# Changing a minibinder against a Thermofilaceae 5'-deoxynucleotidase

The target was a 5'-deoxynucleotidase from Thermofilaceae.

Target sequence: MSLWDTLEAAKWLTRTGWMMRGIPGSDAETVSQHSWEAAVIAFLIASRTKSRGVEVNPYRAATIALFHDLLEGIIGDIPRYVGSLLGEVKNDLERKALRELQVDLEVKEIIEEWLSKRSIESRIAHVADAVATYLQALRYMRNSYPRVEEIAQSMRSKAIEEAKGSVFEDITMGLILEIEKAVP

Starting minibinder, 63 residues: QTKEELEAALREYLKRQGVSDDDIEEVLKAIMLMIETSSYHTQNFIREVLKEYLKKEDDDDDR

The two are predicted to dock like this:
Amino acid sequence: MSLWDTLEAAKWLTRTGWMMRGIPGSDAETVSQHSWEAAVIAFLIASRTKSRGVEVNPYRAATIALFHDLLEGIIGDIPRYVGSLLGEVKNDLERKALRELQVDLEVKEIIEEWLSKRSIESRIAHVADAVATYLQALRYMRNSYPRVEEIAQSMRSKAIEEAKGSVFEDITMGLILEIEKAVP
Amino acid sequence: QTKEELEAALREYLKRQGVSDDDIEEVLKAIMLMIETSSYHTQNFIREVLKEYLKKEDDDDDR
């Protein structure tokens, strides 16, 4: 599948979790909209962590977050709980999609970094992904979509757990509190 | 037709994995809803992976 078709799919593909909670498809965030905001948040976490003297590349963290859901243009946006029930099939879908994606090796390496979680930048990108989803859930709740509350609680908890014990834990908690003040 | 084939393959796989009937129905709801906004390519892609798993388990059962 070409990069250009995959990018187009990400612009139109709505996120399944919102629709499962009653958000109409016309109002549901797309994969590309989510990825963009996750990249912004990854940059913020990484740059604040770097300003405390930690060796981390904010541009790499943002890039990992930006590309992390590119495979969803091929396999669809599978909700987390569904993925856990699929087990190894989920992993094989991702590996097959990554093999068939027609992109430069550097792009495949970025996606593999996301999947492995081995770098501080990829761990920050995973936290940013959860925070971006949390932020969007809060906006939906404010706009009279209360059924997304479970997603908000789940993603807040995921962000905290992913950041727990890391050098970016306090930065993550500070950002969550900023978001909660901004989206009452 | 292809949606029916995907649904059948997904149900068969999950049953073989010991997933409860209630959880199977939740997975089917989510995947079929996802498919409504996805291309035919996505449906076929998932179906092909599931077919490989079903074939592999059949081969193991023939030991």

The structures and binding effects here are model predictions, and experiments might tell a different story.

## L14F + Y53A

It would seem that L14F + Y53A left predicted affinity lower, so the parent sequence stayed. The binder's Leu14, in helix 1, had only grazed the target's Leu85, while Tyr53, in helix 3, had rested against the target's Glu88 and Val89. The variant could not be placed reliably. Alanine probably gave up useful surface, though the bulkier Phe14 may share the blame.

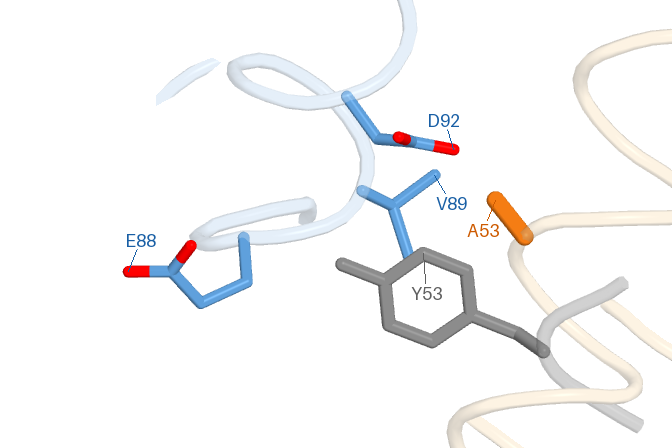
Y53A beside the target's Glu88, Val89 and Asp92, with the old side chain gray, the new one orange and target residues blue. These views use one predicted model apiece and draw its polar contacts as dashes; only those that persist from model to model count as bonds in the text.

## D23E + A30G

Upon D23E + A30G, the modelled complex formed about as readily, and the parent sequence was kept. Both changes, in helix 2, loosened a contact: position 23 with the target's Leu85, and position 30 with its Met20. Meanwhile the binder's Leu14 and Val19 settled against Leu85, and its Glu26 gained a backbone hydrogen bond with the target's Tyr81. Perhaps these shifts cancelled out.

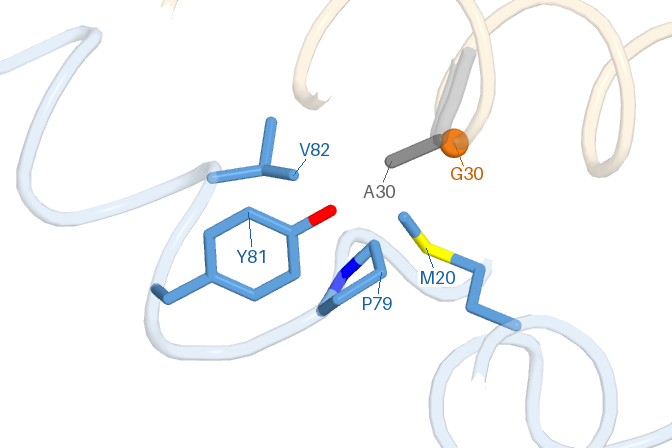
A30G with the target's Met20, Pro79, Tyr81 and Val82.

## I31Y + M34N

When I31Y + M34N was assessed, the variant was predicted to bind less strongly than the parent sequence, and was dropped. In helix 2, Ile31 had met the target's Val82, and Met34 had lain across its Thr16, Gly76, Asp77 and Ile78. No dependable arrangement emerged afterwards. Tyrosine may have been too broad, or asparagine too polar to bury.

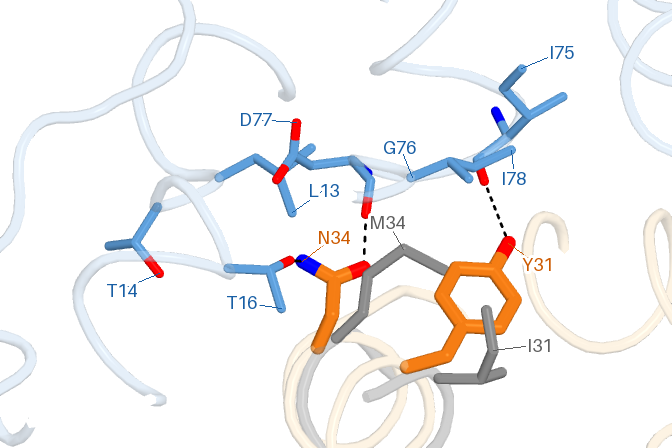
I31Y + M34N near the target's Thr16, Gly76, Asp77 and Ile78.

## L10I + V19H

For the L10I + V19H variant, computed binding strength shrank, and the parent sequence stood. Leu10, in helix 1, had brushed the target's Leu86, but isoleucine made no lasting contact. In the binder's loop, His19 improved on valine's light touch, leaning on the target's Leu85 and hydrogen bonding to its backbone. However, the binder's Ile31 lost the target's Val82, and Ile46 lost Leu93. A local gain apparently could not pay for hydrophobic packing lost elsewhere.

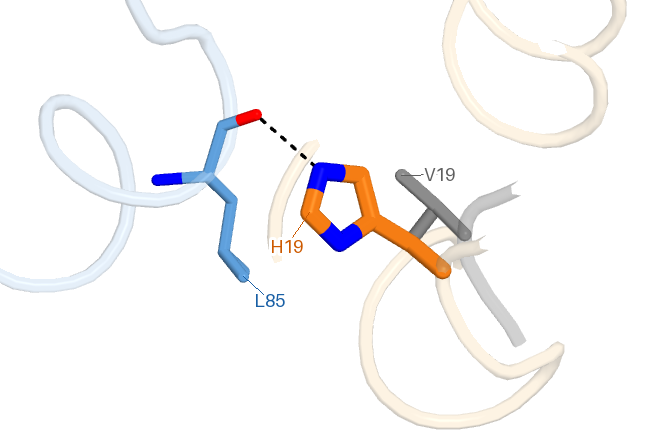
V19H beside the target's Leu85.

## V27Y + L33Q + Y53P

The way I saw it, V27Y + L33Q + Y53P was a large loss for predicted binding, and it went no further. The binder's Val27 had sat against the target's Val82 and Leu85, Leu33 against Met19 and Met20, and Tyr53 against Glu88 and Val89. The variant found no convincing fit. I could suspect crowding at 27, a polar amide against the methionines, or proline disrupting helix 3.

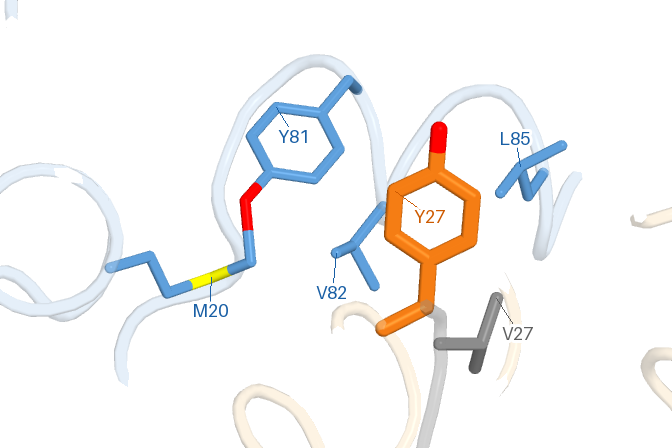
V27Y among the target's Met20, Tyr81, Val82 and Leu85.

## T37Q + H41Y

T37Q + H41Y left the design a stronger binder in the model, and it became the parent sequence. In helix 2, Thr37 had touched the target's Met19. The longer glutamine kept that contact and hydrogen bonded to both the backbone and side chain of the target's Thr14.

In helix 3, Tyr41 retained histidine's contact with the target's Met1, added Ile74 and hydrogen bonded to Glu100. The binder's Glu26 also gained a salt bridge to the target's Arg21, although its Glu52 came near the like-charged Asp92. Both new side chains plausibly helped by reaching polar partners.

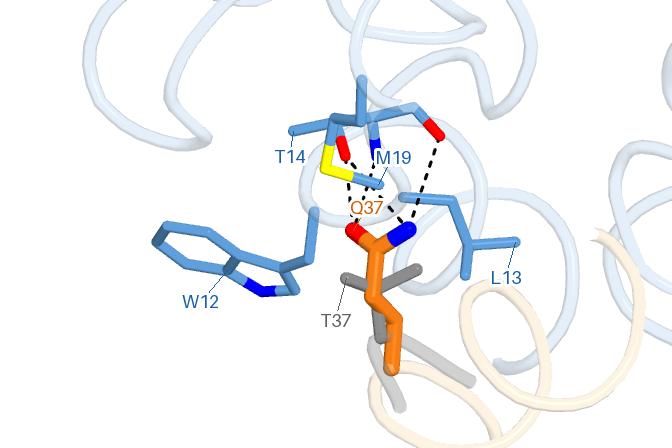
T37Q with the target's Trp12, Leu13, Thr14 and Met19.

## V27H + L33P + Y41L + E52R

It would seem that V27H + L33P + Y41L + E52R left predicted affinity far lower, and the set was discarded. With no trustworthy complex, I could only reason from the old contacts. Leucine could not make Tyr41's hydrogen bond to the target's Glu100. Arginine at 52 might have suited the target's Asp92, but it forfeited a salt bridge with Lys96. Proline also threatened helix 2, and His27 brought a polar ring to a hydrophobic patch.

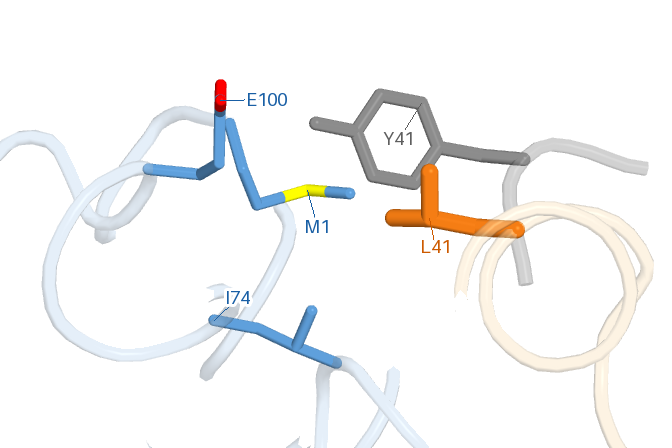
Y41L with the target's Met1, Ile74 and Glu100.

## Y13L + E26K + A30R + Y53Q

Upon Y13L + E26K + A30R + Y53Q, the modelled complex formed much less readily, so the parent sequence remained. The binder's Tyr13 and Tyr53 had hydrogen bonded to the target backbone at Leu86 and Glu88, respectively, and both had touched Val89. Glu26 had paired with the target's Arg21, and Ala30 had nestled against Met20. The variant's placement was uncertain. Removing both rings while putting positive charges near Arg21 may have been too much.

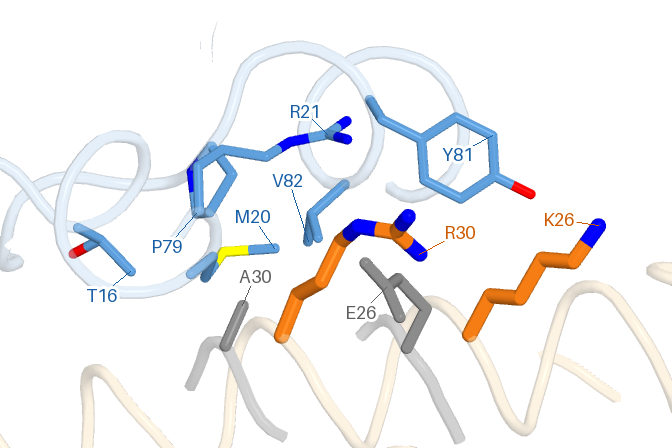
E26K + A30R near the target's Met20, Arg21, Tyr81 and Val82.

## E26N + Q37F

Assessed against the target, E26N + Q37F was expected to bind less strongly than the parent sequence, and was set aside. The binder's Asn26 lost the salt bridge to Arg21 and only skimmed the target's Met20 and Tyr81. Phe37 touched the target's Met19 and Gly25, but could not reproduce glutamine's hydrogen bonds to Thr14. Extra hydrophobic surface seemed a poor trade for those polar links.

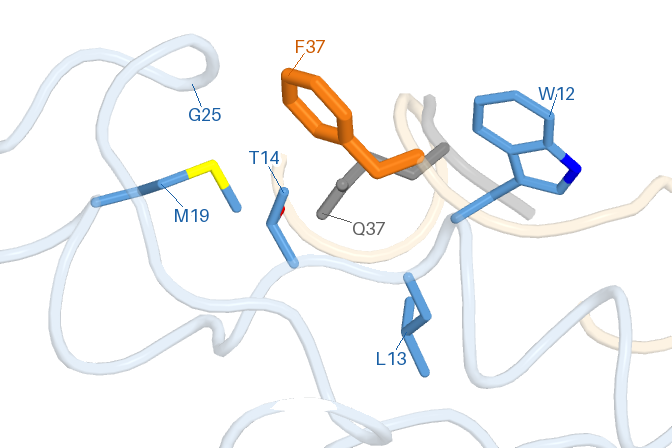
Q37F with the target's Thr14, Met19 and Gly25.

## V27F + Y41R + T42V

For V27F + Y41R + T42V, predicted binding strength shrank sharply, and nothing was carried forward. Thr42, in helix 3, had touched the target's Ile74 and Ile75 while hydrogen bonding to the Ile74 backbone. Valine has a similar shape but lacks the hydroxyl. The variant also lost the Tyr41 ring and put a bulky one at 27. It had no reliable placement, and I could not separate these causes.

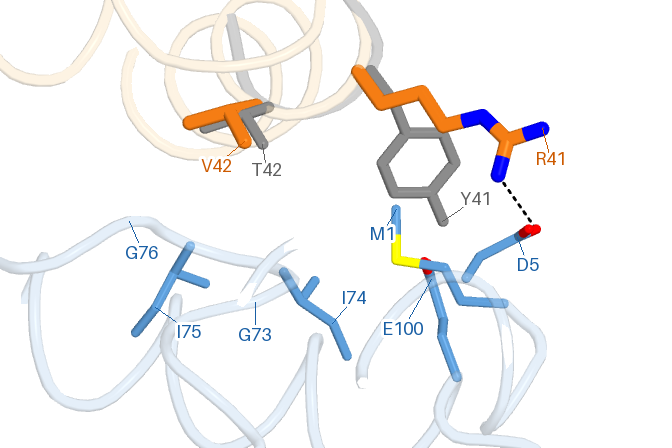
Y41R + T42V near the target's Met1, Ile74, Ile75 and Glu100.

## Y13R + K29R + F45Y + I46Q

To my eye, Y13R + K29R + F45Y + I46Q was a heavy loss for computed binding, and the parent sequence held. The binder's Phe45 had been surrounded by the target's Ile74, Ile75, Leu93, Lys96, Ala97 and Glu100, with Ile46 lightly touching Ile75 and Leu93. No credible complex emerged. A hydroxyl and an amide may have been hard to bury there. Losing Tyr13's ring could also have mattered, while arginine for Lys29, beside the target's Met20, looked milder.

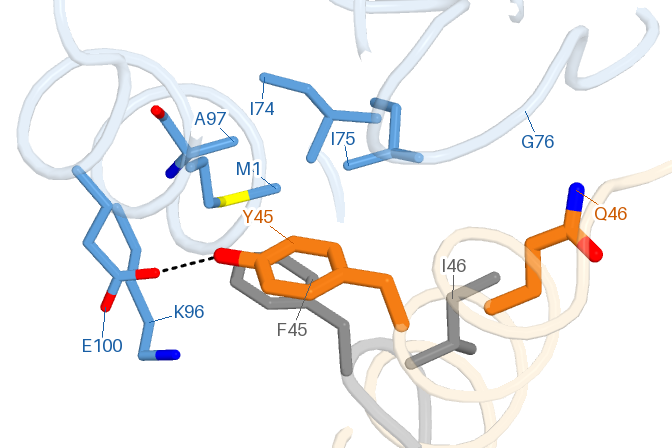
F45Y + I46Q near the target's Ile74, Ile75, Lys96, Ala97 and Glu100.

## K29W + I31M + Y53H

K29W + I31M + Y53H left the design a stronger predicted binder, and it became the parent sequence. Trp29 kept lysine's contact with the target's Met20, offering a broad ring to the methionine. The flexible Met31 retained the target's Val82 and reached Ile78 too. His53 stayed against the target's Glu88 and Val89, trading a hydrogen bond to the Glu88 backbone for one to Asp92.

Elsewhere, the binder's Gln37 gained the target's Leu13, and Glu26 lost its salt bridge, which therefore seemed dispensable. No change could claim the credit alone.

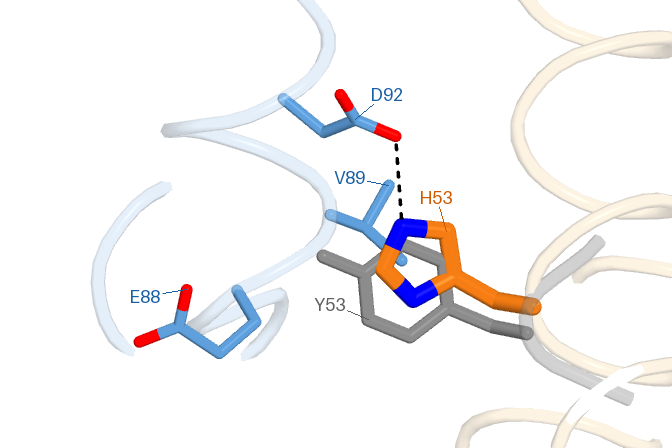
Y53H with the target's Glu88, Val89 and Asp92.

## L14M + E26I + T42S

It would seem that L14M + E26I + T42S left modelled affinity lower, so it was not kept. The binder's Met14 made no stable contact, and Ile26 exchanged the target's Tyr81 for a faint touch on Met20. Ser42 preserved the hydrogen bond to the target's Ile74 but lost threonine's packing against Ile74 and Ile75. The binder's Leu33 also left the target's Met19. New contacts from Asp23 and His53 apparently did not compensate.

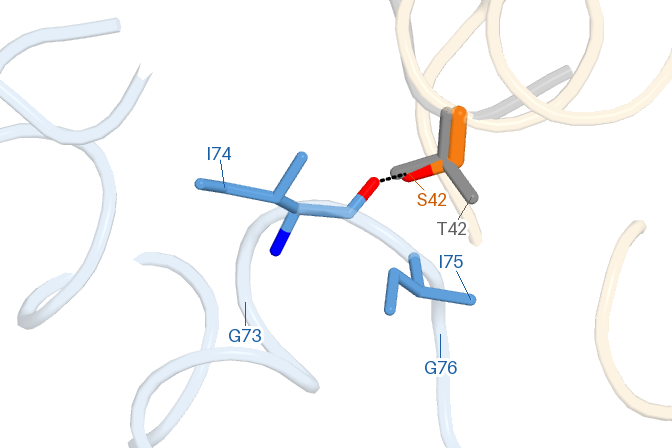
T42S beside the target's Gly73, Ile74, Ile75 and Gly76.

## V19F + D23Q + V27S + M34V

Upon V19F + D23Q + V27S + M34V, the predicted complex formed more readily, giving a new parent sequence. The binder's Phe19 kept the contact with the target's Leu85, while Gln23 and Ser27 only grazed the region around Tyr81 and Leu85. Val34 held the target's Gly76, gave up Asp77 and Ile78, and joined Leu33 against the target's Thr16.

The contacts did not readily explain the gain. Smaller side chains at 27 and 34 may have let helix 2 sit more comfortably.

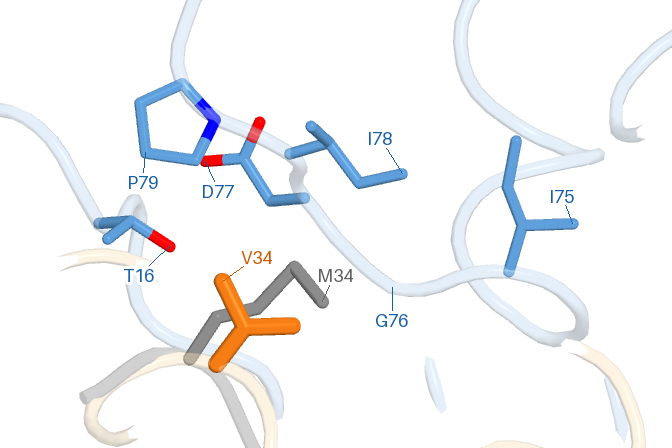
M34V with the target's Thr16, Gly76, Asp77 and Ile78.

## T42S + V49T

When T42S + V49T was assessed, it was predicted to bind less strongly than the parent sequence, which was retained. Ser42 again kept its hydrogen bond but lost the packing against the target's Ile74 and Ile75. Thr49, in helix 3, touched the target's Asp92 and Leu93 as valine had, and the binder's Ser27 moved onto Val82. I suspected threonine's missing methyl at 42, though a hydroxyl beside Leu93 could also have been costly.

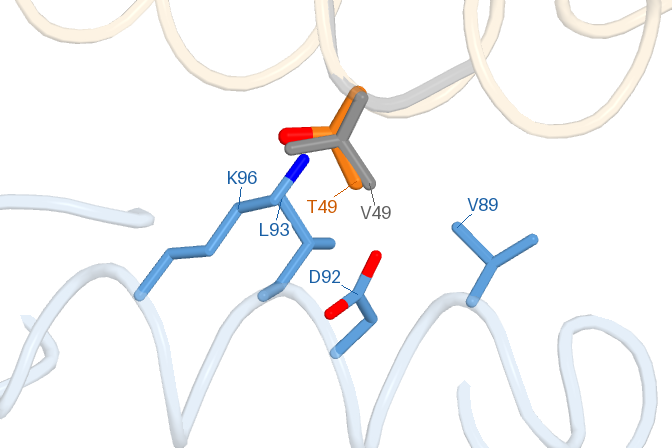
V49T with the target's Val89, Asp92, Leu93 and Lys96.

## What this target wanted

The best design combined T37Q + H41Y, K29W + I31M + Y53H and V19F + D23Q + V27S + M34V. Its predicted binding was far better than at the start, with a confidently modelled interface.

Final sequence: QTKEELEAALREYLKRQGFSDDQIEESLWAMMLVIEQSSYYTQNFIREVLKEHLKKEDDDDDR

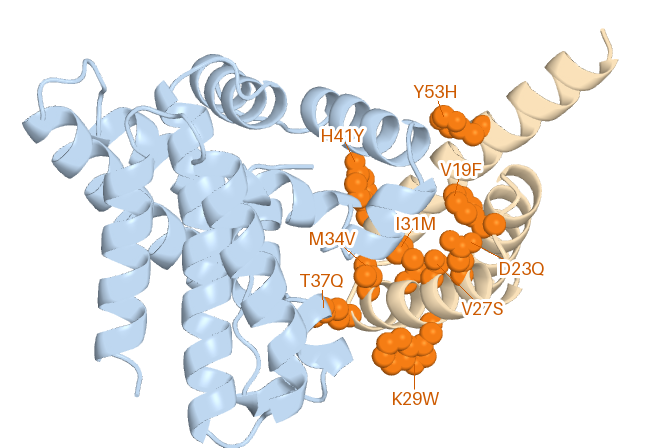
The whole final complex, with the target pale blue, the binder pale orange and side chains that differ from the start as orange spheres.

The predictions favored hydrophobic coverage: the binder's Phe45, Ile46, Val49 and Leu50 along the target's Ile74, Ile75, Val89 and Leu93; Trp29, Ala30 and Leu33 around Met20; Met31 on Ile78 and Val82; Val34 on Thr16 and Gly76; and Leu14 and Phe19 on Leu85.

They also favored side chains that both packed and hydrogen bonded: the binder's Tyr13 to the target's Leu86 backbone, Gln37 to Thr14, Tyr41 to Glu100, Thr42 to the Ile74 backbone, and His53 to Asp92.

Variants fared worse with rings at binder position 27, prolines in helices, polar replacements at 33, 34 or 46, no ring at 13, 41 or 53, or replacements for Glu26 or Thr42. Since changes always came in groups, these remain inferences about what to avoid.